User: What surface does this antibody Fv cover on the PDZ domain of human Regulator of G-protein signaling 12?

Target: SVEVARGRAGYGFTLSGQAPCVLSCVMRGSPADFVGLRAGDQILAVNEINVKKASHEDVVKLIGKCSGVLHMVIAEG

Starting design: VH: EVQLVESGGGLVQPGGSLRLSCAASGFTLSKYVMHWVRQAPGKGLEWVAYIDASKGETSYADSVKGRFTISADTSKNTAYLQMNSLRAEDTAVYYCARERKGRGSSFLLDYWGQGTLVTVSS VL: DIQMTQSPSSLSASVGDRVTITCRASQSIGNAVAWYQQKPGKAPKLLIYSASTLQSGVPSRFSGSRSGTDFTLTISSLQPEDFATYYCQQQFDGSPTFGQGTKVEIK

Backbone model:
């Protein structure tokens, strides 16, 4: 479980795939980088919503609605 | 066993140029992100630049963009800071430092050199 | 751009005193603060990262904490070797940003 505060250019990661989505890129020197996220990590929950079986679009929309601290459950890849 | 040794500092006139070197030993420089951090006499720390030689990525503080260039020569295990168009406010001790590896370790500087003094004065 | 504001700029204390130094971030940055110690004529030394985690080899009298955007470095019982200037540094976004430093002098 990680808590990612929002930085100047967002949280600093991109997604690929679905069910579950995987981090495809983590920007160096970003909030996501600070909390130890890396490309290949799987997203299992976003703000207490299980996204293990969610579509890519649904996960992106869910993250995009967050303007503050993003709470995620992550499985390291 | 990890050591960083800066050299190349000295007295230079405004508008001049100087090249600083950071010779690394005890580790392979290209496997780490390397930083330059400076400290004006009696003042605090100011980050200047970093280089990730393995990815070809660099970043600069706004105060030095366009004037300073960070680089690395992996065959010599040495990082460099080319400083052009020097100004009086660039007067400082310049440290090179190694960024710690690991998840969440960006910007954590675990080994530093002794520093080299650059004085920009008429 | 994230600014780190330290207070006080200097303090004097006796050996054995509890010393606290504060750093405030200009925005929410989670636990993304590191602390460095710099003795006169020497390079800085990393003490604490992620607000409260001690770097290997750092004495347990050093500790760090966070309350919102306020971060505190505490020395529980000041020793003569702790005479130094202390800097906070944000780890959160963009590039490293240091506070202006706090000089600790022993009476």
């Amino acid at each position: 479980s990680v808590e990612v505060a929002r930085g100047r250019a967002g949280y600093g990661f991109t997604l690929s795939g679905q069910a579950p989505c995987v981090l495809s890129c983590v920007m160096r020197g970003s909030p996501a980088d600070f909390v130890g996220l890396r490309a290949g990590d799987q997203i299992l929950a976003v703000n207490e919503i299980n996204v293990k079986k969610a579509s890519h679009e649904d996960v992106v929309k869910l993250i995009g609605k967050c303007s503050g601290v993003l709470h995620m459950v992550i499985a390291e890849g | 066993e990890v050591q960083l040794v800066e050299s190349g500092g000295g007295l230079v006139q405004p508008g001049g140029s100087l090249r600083l070197s950071c010779a690394a030993s005890g580790f392979t420089l290209s496997k780490y992100v390397m930083h330059w951090v400076r400290q004006a006499p009696g003042k605090g720390l100011e980050w200047v630049a970093y280089i990730d030689a393995s990815k070809g990525e660099t970043s600069y503080a706004d105060s030095v963009k366009g004037r300073f260039t960070i680089s690395a020569d992996t065959s010599k295990n040495t990082a460099y800071l080319q400083m052009n168009s020097l100004r009086a406010e660039d007067t400082a001790v310049y440290y090179c430092a190694r960024e710690r590896k690991g998840r969440g370790s960006s910007f954590l500087l675990d080994y530093w050199g002794q520093g080299t003094l650059v004085t920009v004065s008429s | 751009d994230i600014q780190m504001t330290q207070s006080p700029s200097s303090l004097s204390a006796s050996v054995g005193d509890r010393v606290t130094i504060t750093c405030r971030a200009s925005q929410s940055i989670g636990n993304a603060v590191a602390w460095y110690q710099q003795k006169p004529g020497k390079a800085p030394k990393l003490l604490i990262y992620s607000a409260s985690t001690l770097q290997s080899g750092v004495p347990s009298r050093f500790s760090g904490s966070r309350s919102g955007t306020d971060f505190t470095l505490t020395i529980s019982s000041l020793q003569p070797e702790d005479f130094a200037t202390y800097y906070c540094q944000q780890q959160f976004d963009g590039s490293p940003t240091f506070g202006q430093g706090t000089k600790v002098e022993i009476k």

Reply: It covers the target's loop from Ala5 to Ala9, the stretch from Arg28 to Arg38 with its short helix, and nearby Asp41 and Glu76. Numbering is sequential along each chain. Antibody residues are marked heavy or light, and unmarked ones are the target's. Every structure and outcome here is computed, not measured.

User: Heavy Val33 rests against Arg28, and light Asn31 against Phe34. Which direction does binding move with heavy Val33Arg plus light Asn31Arg?

Reply: Sharply downward, in the prediction. No reliable binding arrangement emerges. A positive charge beside Arg28 could be repelled, though either mutation may be responsible.

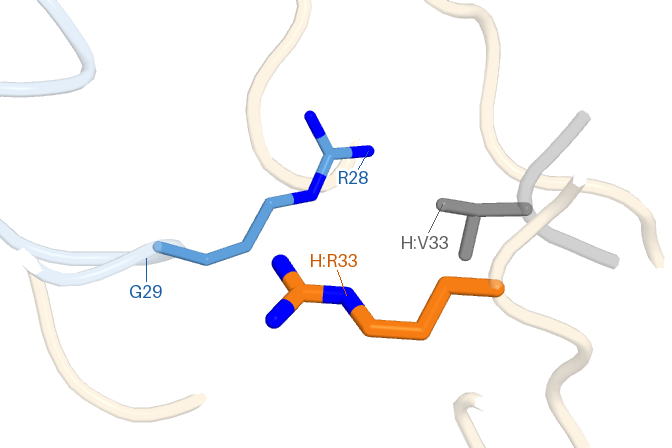
Heavy Val33Arg near Arg28 and Gly29, with the old side chain gray, the new one orange and target residues blue. Each close-up shows one of several predicted models, with close polar atoms joined by dashes; some don't hold up in repeat predictions, and the text doesn't count them.

User: Heavy Phe107 lies against Gly29, and light Gly94 hydrogen-bonds to it, backbone to backbone. Is heavy Phe107Ser with light Gly94Thr predicted to strengthen or weaken binding?

Reply: Predicted to weaken it. Both replacements only graze the target, and other contacts go, including heavy Ser106's hydrogen bond to Arg28. A branched threonine may disturb the close backbone approach that glycine allows.

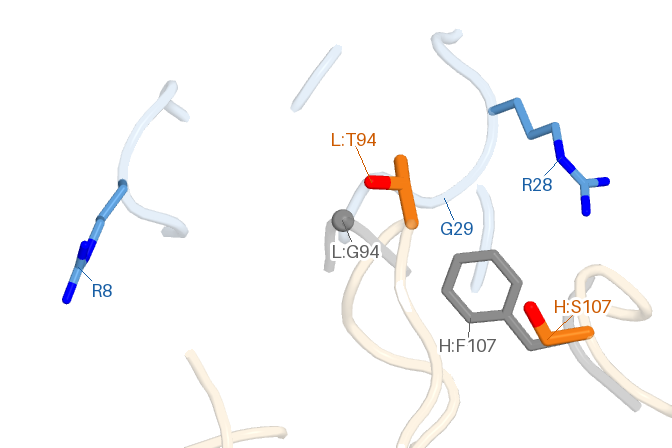
Light Gly94Thr and heavy Phe107Ser with Arg8, Arg28 and Gly29.

User: Heavy Gly102 just brushes Arg38, while light Asn31 meets Phe34. Is heavy Gly102Trp with light Asn31Glu an upgrade or a downgrade?

Reply: A predicted downgrade. Tryptophan gains no real contact, glutamate largely leaves Phe34, and heavy Ser106 loses its bond to Arg28. Perhaps the heavy loop needs glycine's flexibility, or the aromatic ring is a poor partner for a negative charge.

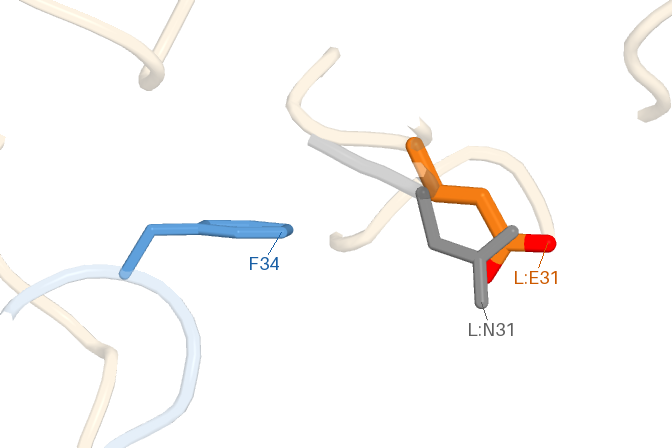
Light Asn31Glu beside Phe34.

User: Heavy Gly104 skims Asp33, Phe34 and Gly36. Which way does binding move with heavy Gly104Tyr?

Reply: Downward, as modelled. Tyrosine nestles against Phe34 and Val35 and makes a backbone hydrogen bond to Phe34. However, heavy Arg103 loses its salt bridge to Asp41, and heavy Tyr50 its bond to Arg28. The loop seems to shift, giving up more than it gains.

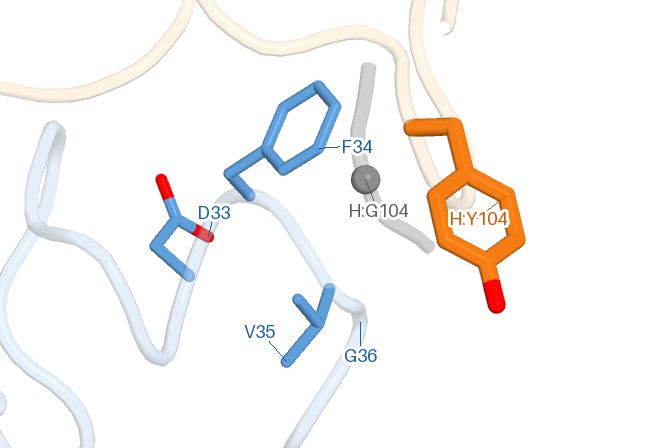
Heavy Gly104Tyr with Asp33, Phe34, Val35 and Gly36.

User: Heavy Tyr50 leans on Arg28 and hydrogen-bonds to it. Light Asp93 bonds to the Arg8 backbone and touches Pro31. Should heavy Tyr50Val with light Asp93Thr strengthen or weaken binding?

Reply: Neither; predicted binding stays about the same. Both hydrogen bonds disappear, as does light Asp1's salt bridge to Arg8, but threonine still contacts Pro31. Those polar links may add little, since exposed groups can bond to water instead.

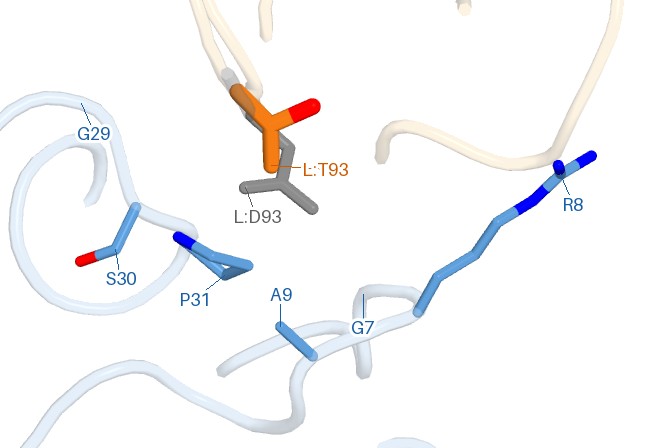
Light Asp93Thr near Arg8 and Pro31.

User: Light Asn31 sits against Phe34. Is light Asn31Met alone an upgrade or a downgrade?

Reply: Neither; the prediction is a sideways move. Methionine keeps the contact, so this position apparently tolerates a greasier side chain without rewarding it.

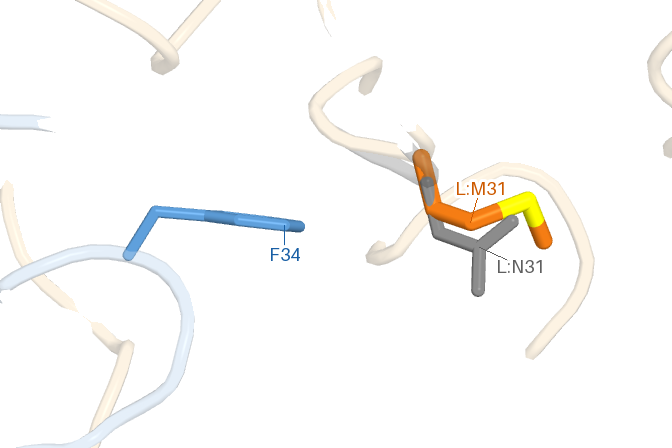
Light Asn31Met beside Phe34.

User: Heavy Ser106 hydrogen-bonds to Arg28 and Asp33, and light Phe92 covers Ala5, Arg6, Gly7 and Pro31. Where does binding go with heavy Ser106Ala plus light Phe92Leu?

Reply: Downward, by prediction. Alanine has no hydroxyl for those bonds, and leucine moves over to Phe34. Light Asp93 and light Gly94 also lose their hydrogen bonds. The flat ring may hold that light loop in place, though neither mutation is isolated.

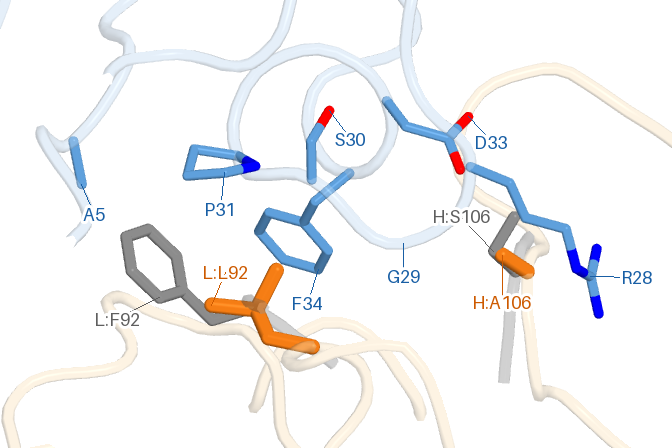
Light Phe92Leu and heavy Ser106Ala with Ala5, Arg28, Pro31, Asp33 and Phe34.

User: Heavy Val33 touches Arg28. Is heavy Val33Tyr expected to strengthen or weaken binding?

Reply: Neither; predicted binding hardly changes. Tyrosine also lies against Arg28, while heavy Ser106 loses its bond to that residue. There seems to be room for a neutral ring, without net benefit.

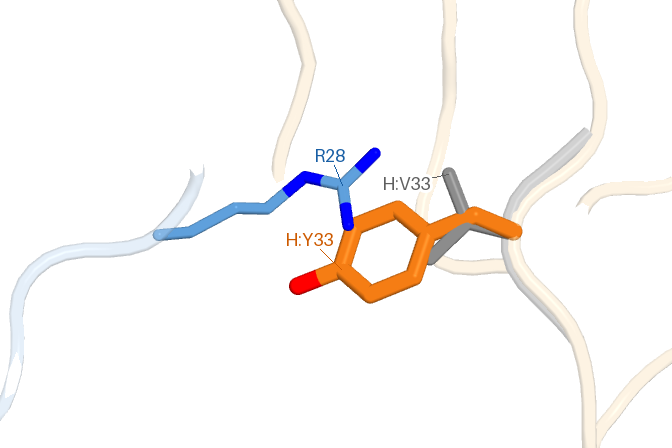
Heavy Val33Tyr beside Arg28.

User: Light Gly30 grazes Ala5, and light Val33 has no lasting target contact. Is light Gly30Ser with light Val33Leu an upgrade or a downgrade?

Reply: A predicted upgrade, and both mutations carry forward into the running best. Serine only brushes Phe34, leucine stays off the target, and the light Asp1 salt bridge and light Phe92's contact with Arg6 drop away. The contacts don't explain the gain; a better-supported loop shape is one possibility.

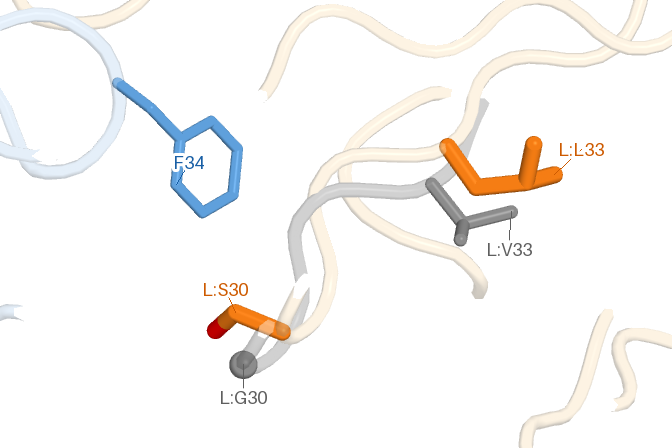
Light Gly30Ser and light Val33Leu with Phe34.

User: Heavy Glu99 forms a salt bridge with Arg28. Which direction does binding move with heavy Glu99Arg?

Reply: Steeply downward from the running best, as predicted. The complex no longer has a dependable arrangement. Reversing the charge probably turns attraction to Arg28 into repulsion.

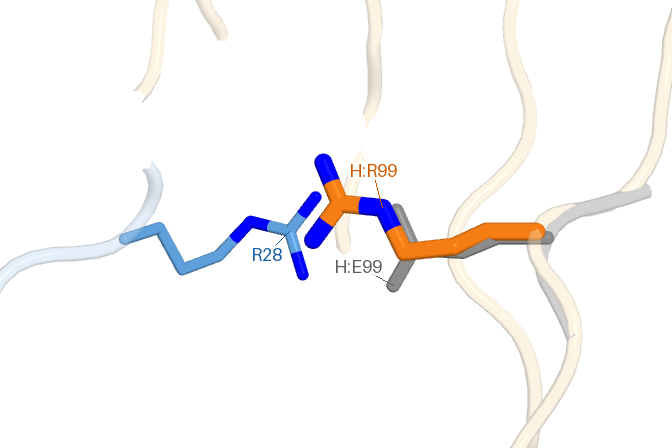
Heavy Glu99Arg beside Arg28, with the variant laid onto the earlier design's pose.

User: Heavy Gly102 skims Arg38, and light Ala32 sits against Phe34. Should heavy Gly102Phe with light Ala32Ile strengthen or weaken binding?

Reply: It is predicted to weaken it greatly. Phenylalanine still only skims Arg38, and isoleucine stays against Phe34. Light Asp93 gains a salt bridge to Arg8, but heavy Ser106 loses its bond to Arg28 and light Phe92 leaves Gly7. Extra bulk at either position may push the interface out of register.

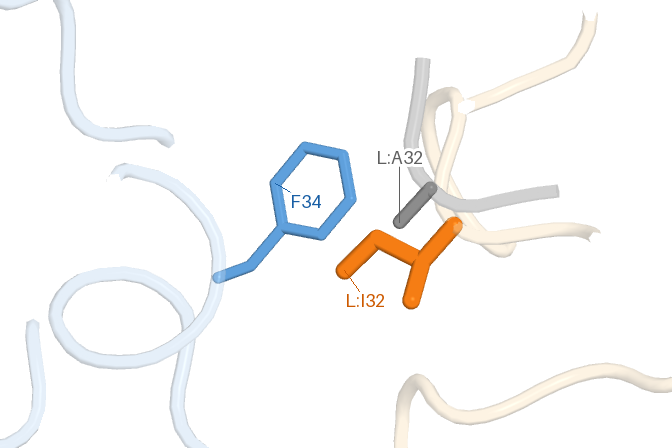
Light Ala32Ile beside Phe34.

User: In the running best, heavy Gly102 and light Asn31 only brush Arg38 and Phe34, respectively. Is heavy Gly102Ser with light Asn31Ser an upgrade or a downgrade?

Reply: A computed downgrade. Both contacts stay faint and offer no explanation. Every variant so far that replaces heavy Gly102 fares worse, suggesting that its backbone freedom matters, but each carries a second mutation.

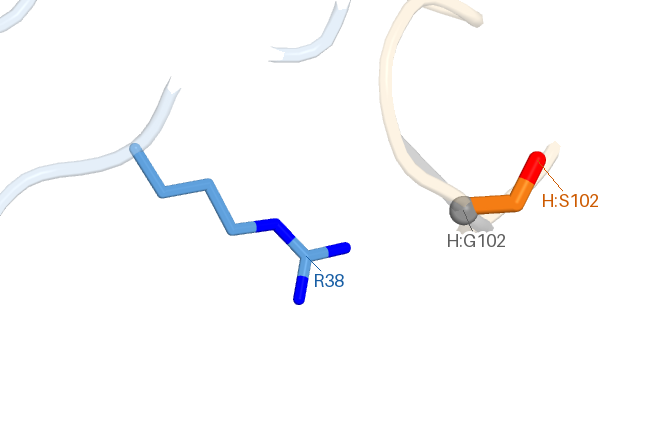
Heavy Gly102Ser near Arg38.

User: Light Gln91 lies against Phe34. Which way does binding move with light Gln91Arg?

Reply: Upward, in the prediction, and this mutation joins the running best. Arginine keeps the Phe34 contact, while heavy Phe107 leaves Gly29. A long, positively charged side chain can interact favorably with an aromatic face, which may account for the gain.

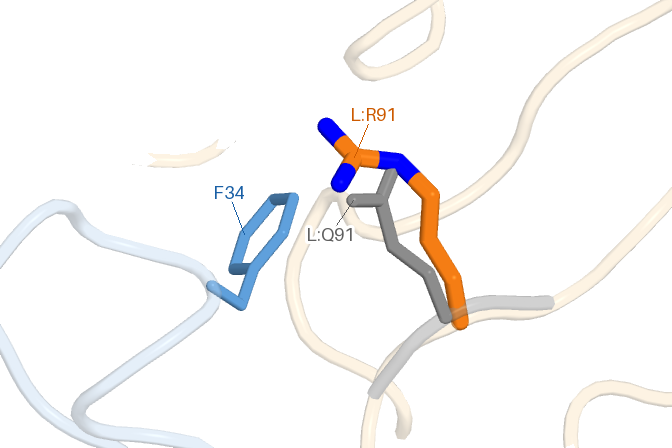
Light Gln91Arg beside Phe34.

User: Heavy Gly104 grazes Asp33, Phe34 and Gly36, and light Phe92 spans Ala5, Arg6, Gly7 and Pro31. Is heavy Gly104Ala with light Phe92Tyr predicted to strengthen or weaken binding?

Reply: Predicted to weaken it. Alanine makes only glancing contacts. Tyrosine gains a hydrogen bond to the Arg6 backbone but gives up Pro31. Both variants that replace light Phe92 lose that proline contact, so it may matter, though replacing heavy Gly104 could also be the cost.

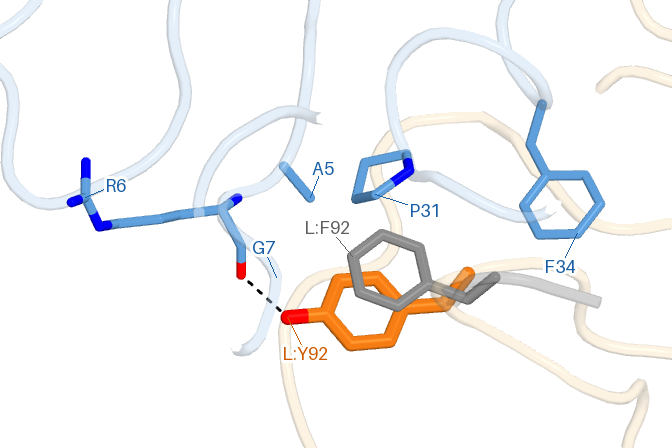
Light Phe92Tyr with Ala5, Arg6, Gly7, Pro31 and Phe34.

User: Light Asp93 bonds to the Arg8 backbone and rests on Pro31. Is light Asp93Asn an upgrade or a downgrade?

Reply: A modelled downgrade. Asparagine loses the bond and only brushes Pro31, although heavy Phe107 and light Asn31 regain their contacts. The earlier threonine variant also lacks the bond, yet keeps Pro31 and holds level. Contact with the proline may therefore matter more than the bond or the charge, though those variants differ elsewhere too.

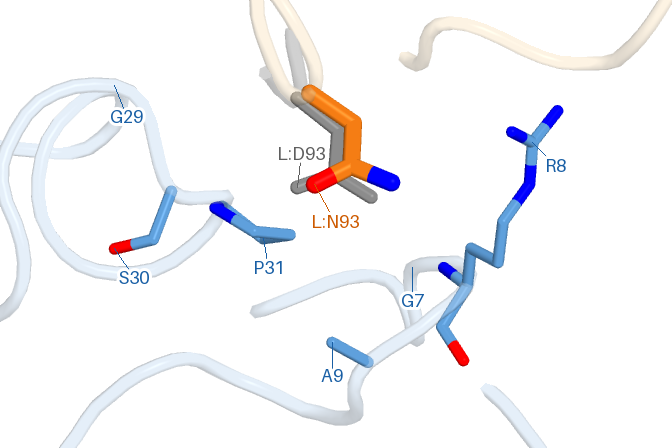
Light Asp93Asn near Arg8, Ala9 and Pro31.

User: Which design comes out best, and what does this target want from a binder?

Reply: The best carries light Gly30Ser, light Val33Leu and light Gln91Arg. It is predicted to bind far better than the start, with a confidently modelled interface.

Final design: VH: EVQLVESGGGLVQPGGSLRLSCAASGFTLSKYVMHWVRQAPGKGLEWVAYIDASKGETSYADSVKGRFTISADTSKNTAYLQMNSLRAEDTAVYYCARERKGRGSSFLLDYWGQGTLVTVSS VL: DIQMTQSPSSLSASVGDRVTITCRASQSISNALAWYQQKPGKAPKLLIYSASTLQSGVPSRFSGSRSGTDFTLTISSLQPEDFATYYCQQRFDGSPTFGQGTKVEIK

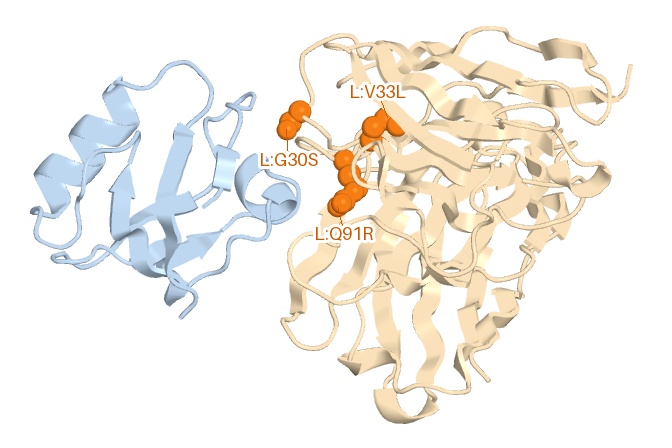
The final complex, with the target pale blue, the binder pale orange and the changed side chains as orange spheres.

The predictions favor an acidic partner for Arg28 at heavy Glu99, with neutral neighbors at heavy positions 33 and 50. They favor keeping the hydroxyl of heavy Ser106 by Arg28 and Asp33, and the positive charge of heavy Arg103 by Asp41 and Glu76, though neither is varied alone.

On the light chain, they favor arginine at 91 and small alanine at 32 against Phe34, with serine at 30 and leucine at 33 as a pair. Light Phe92 and light Asp93 are best left against Pro31, and light Gly94 close to the Gly29 backbone. The preferences at light 32, 92 and 94 rest on paired mutations.

The predictions argue against positive charge facing Arg28, against replacing heavy Gly104 and probably heavy Gly102, and against adding bulk that gains new contacts by displacing existing ones.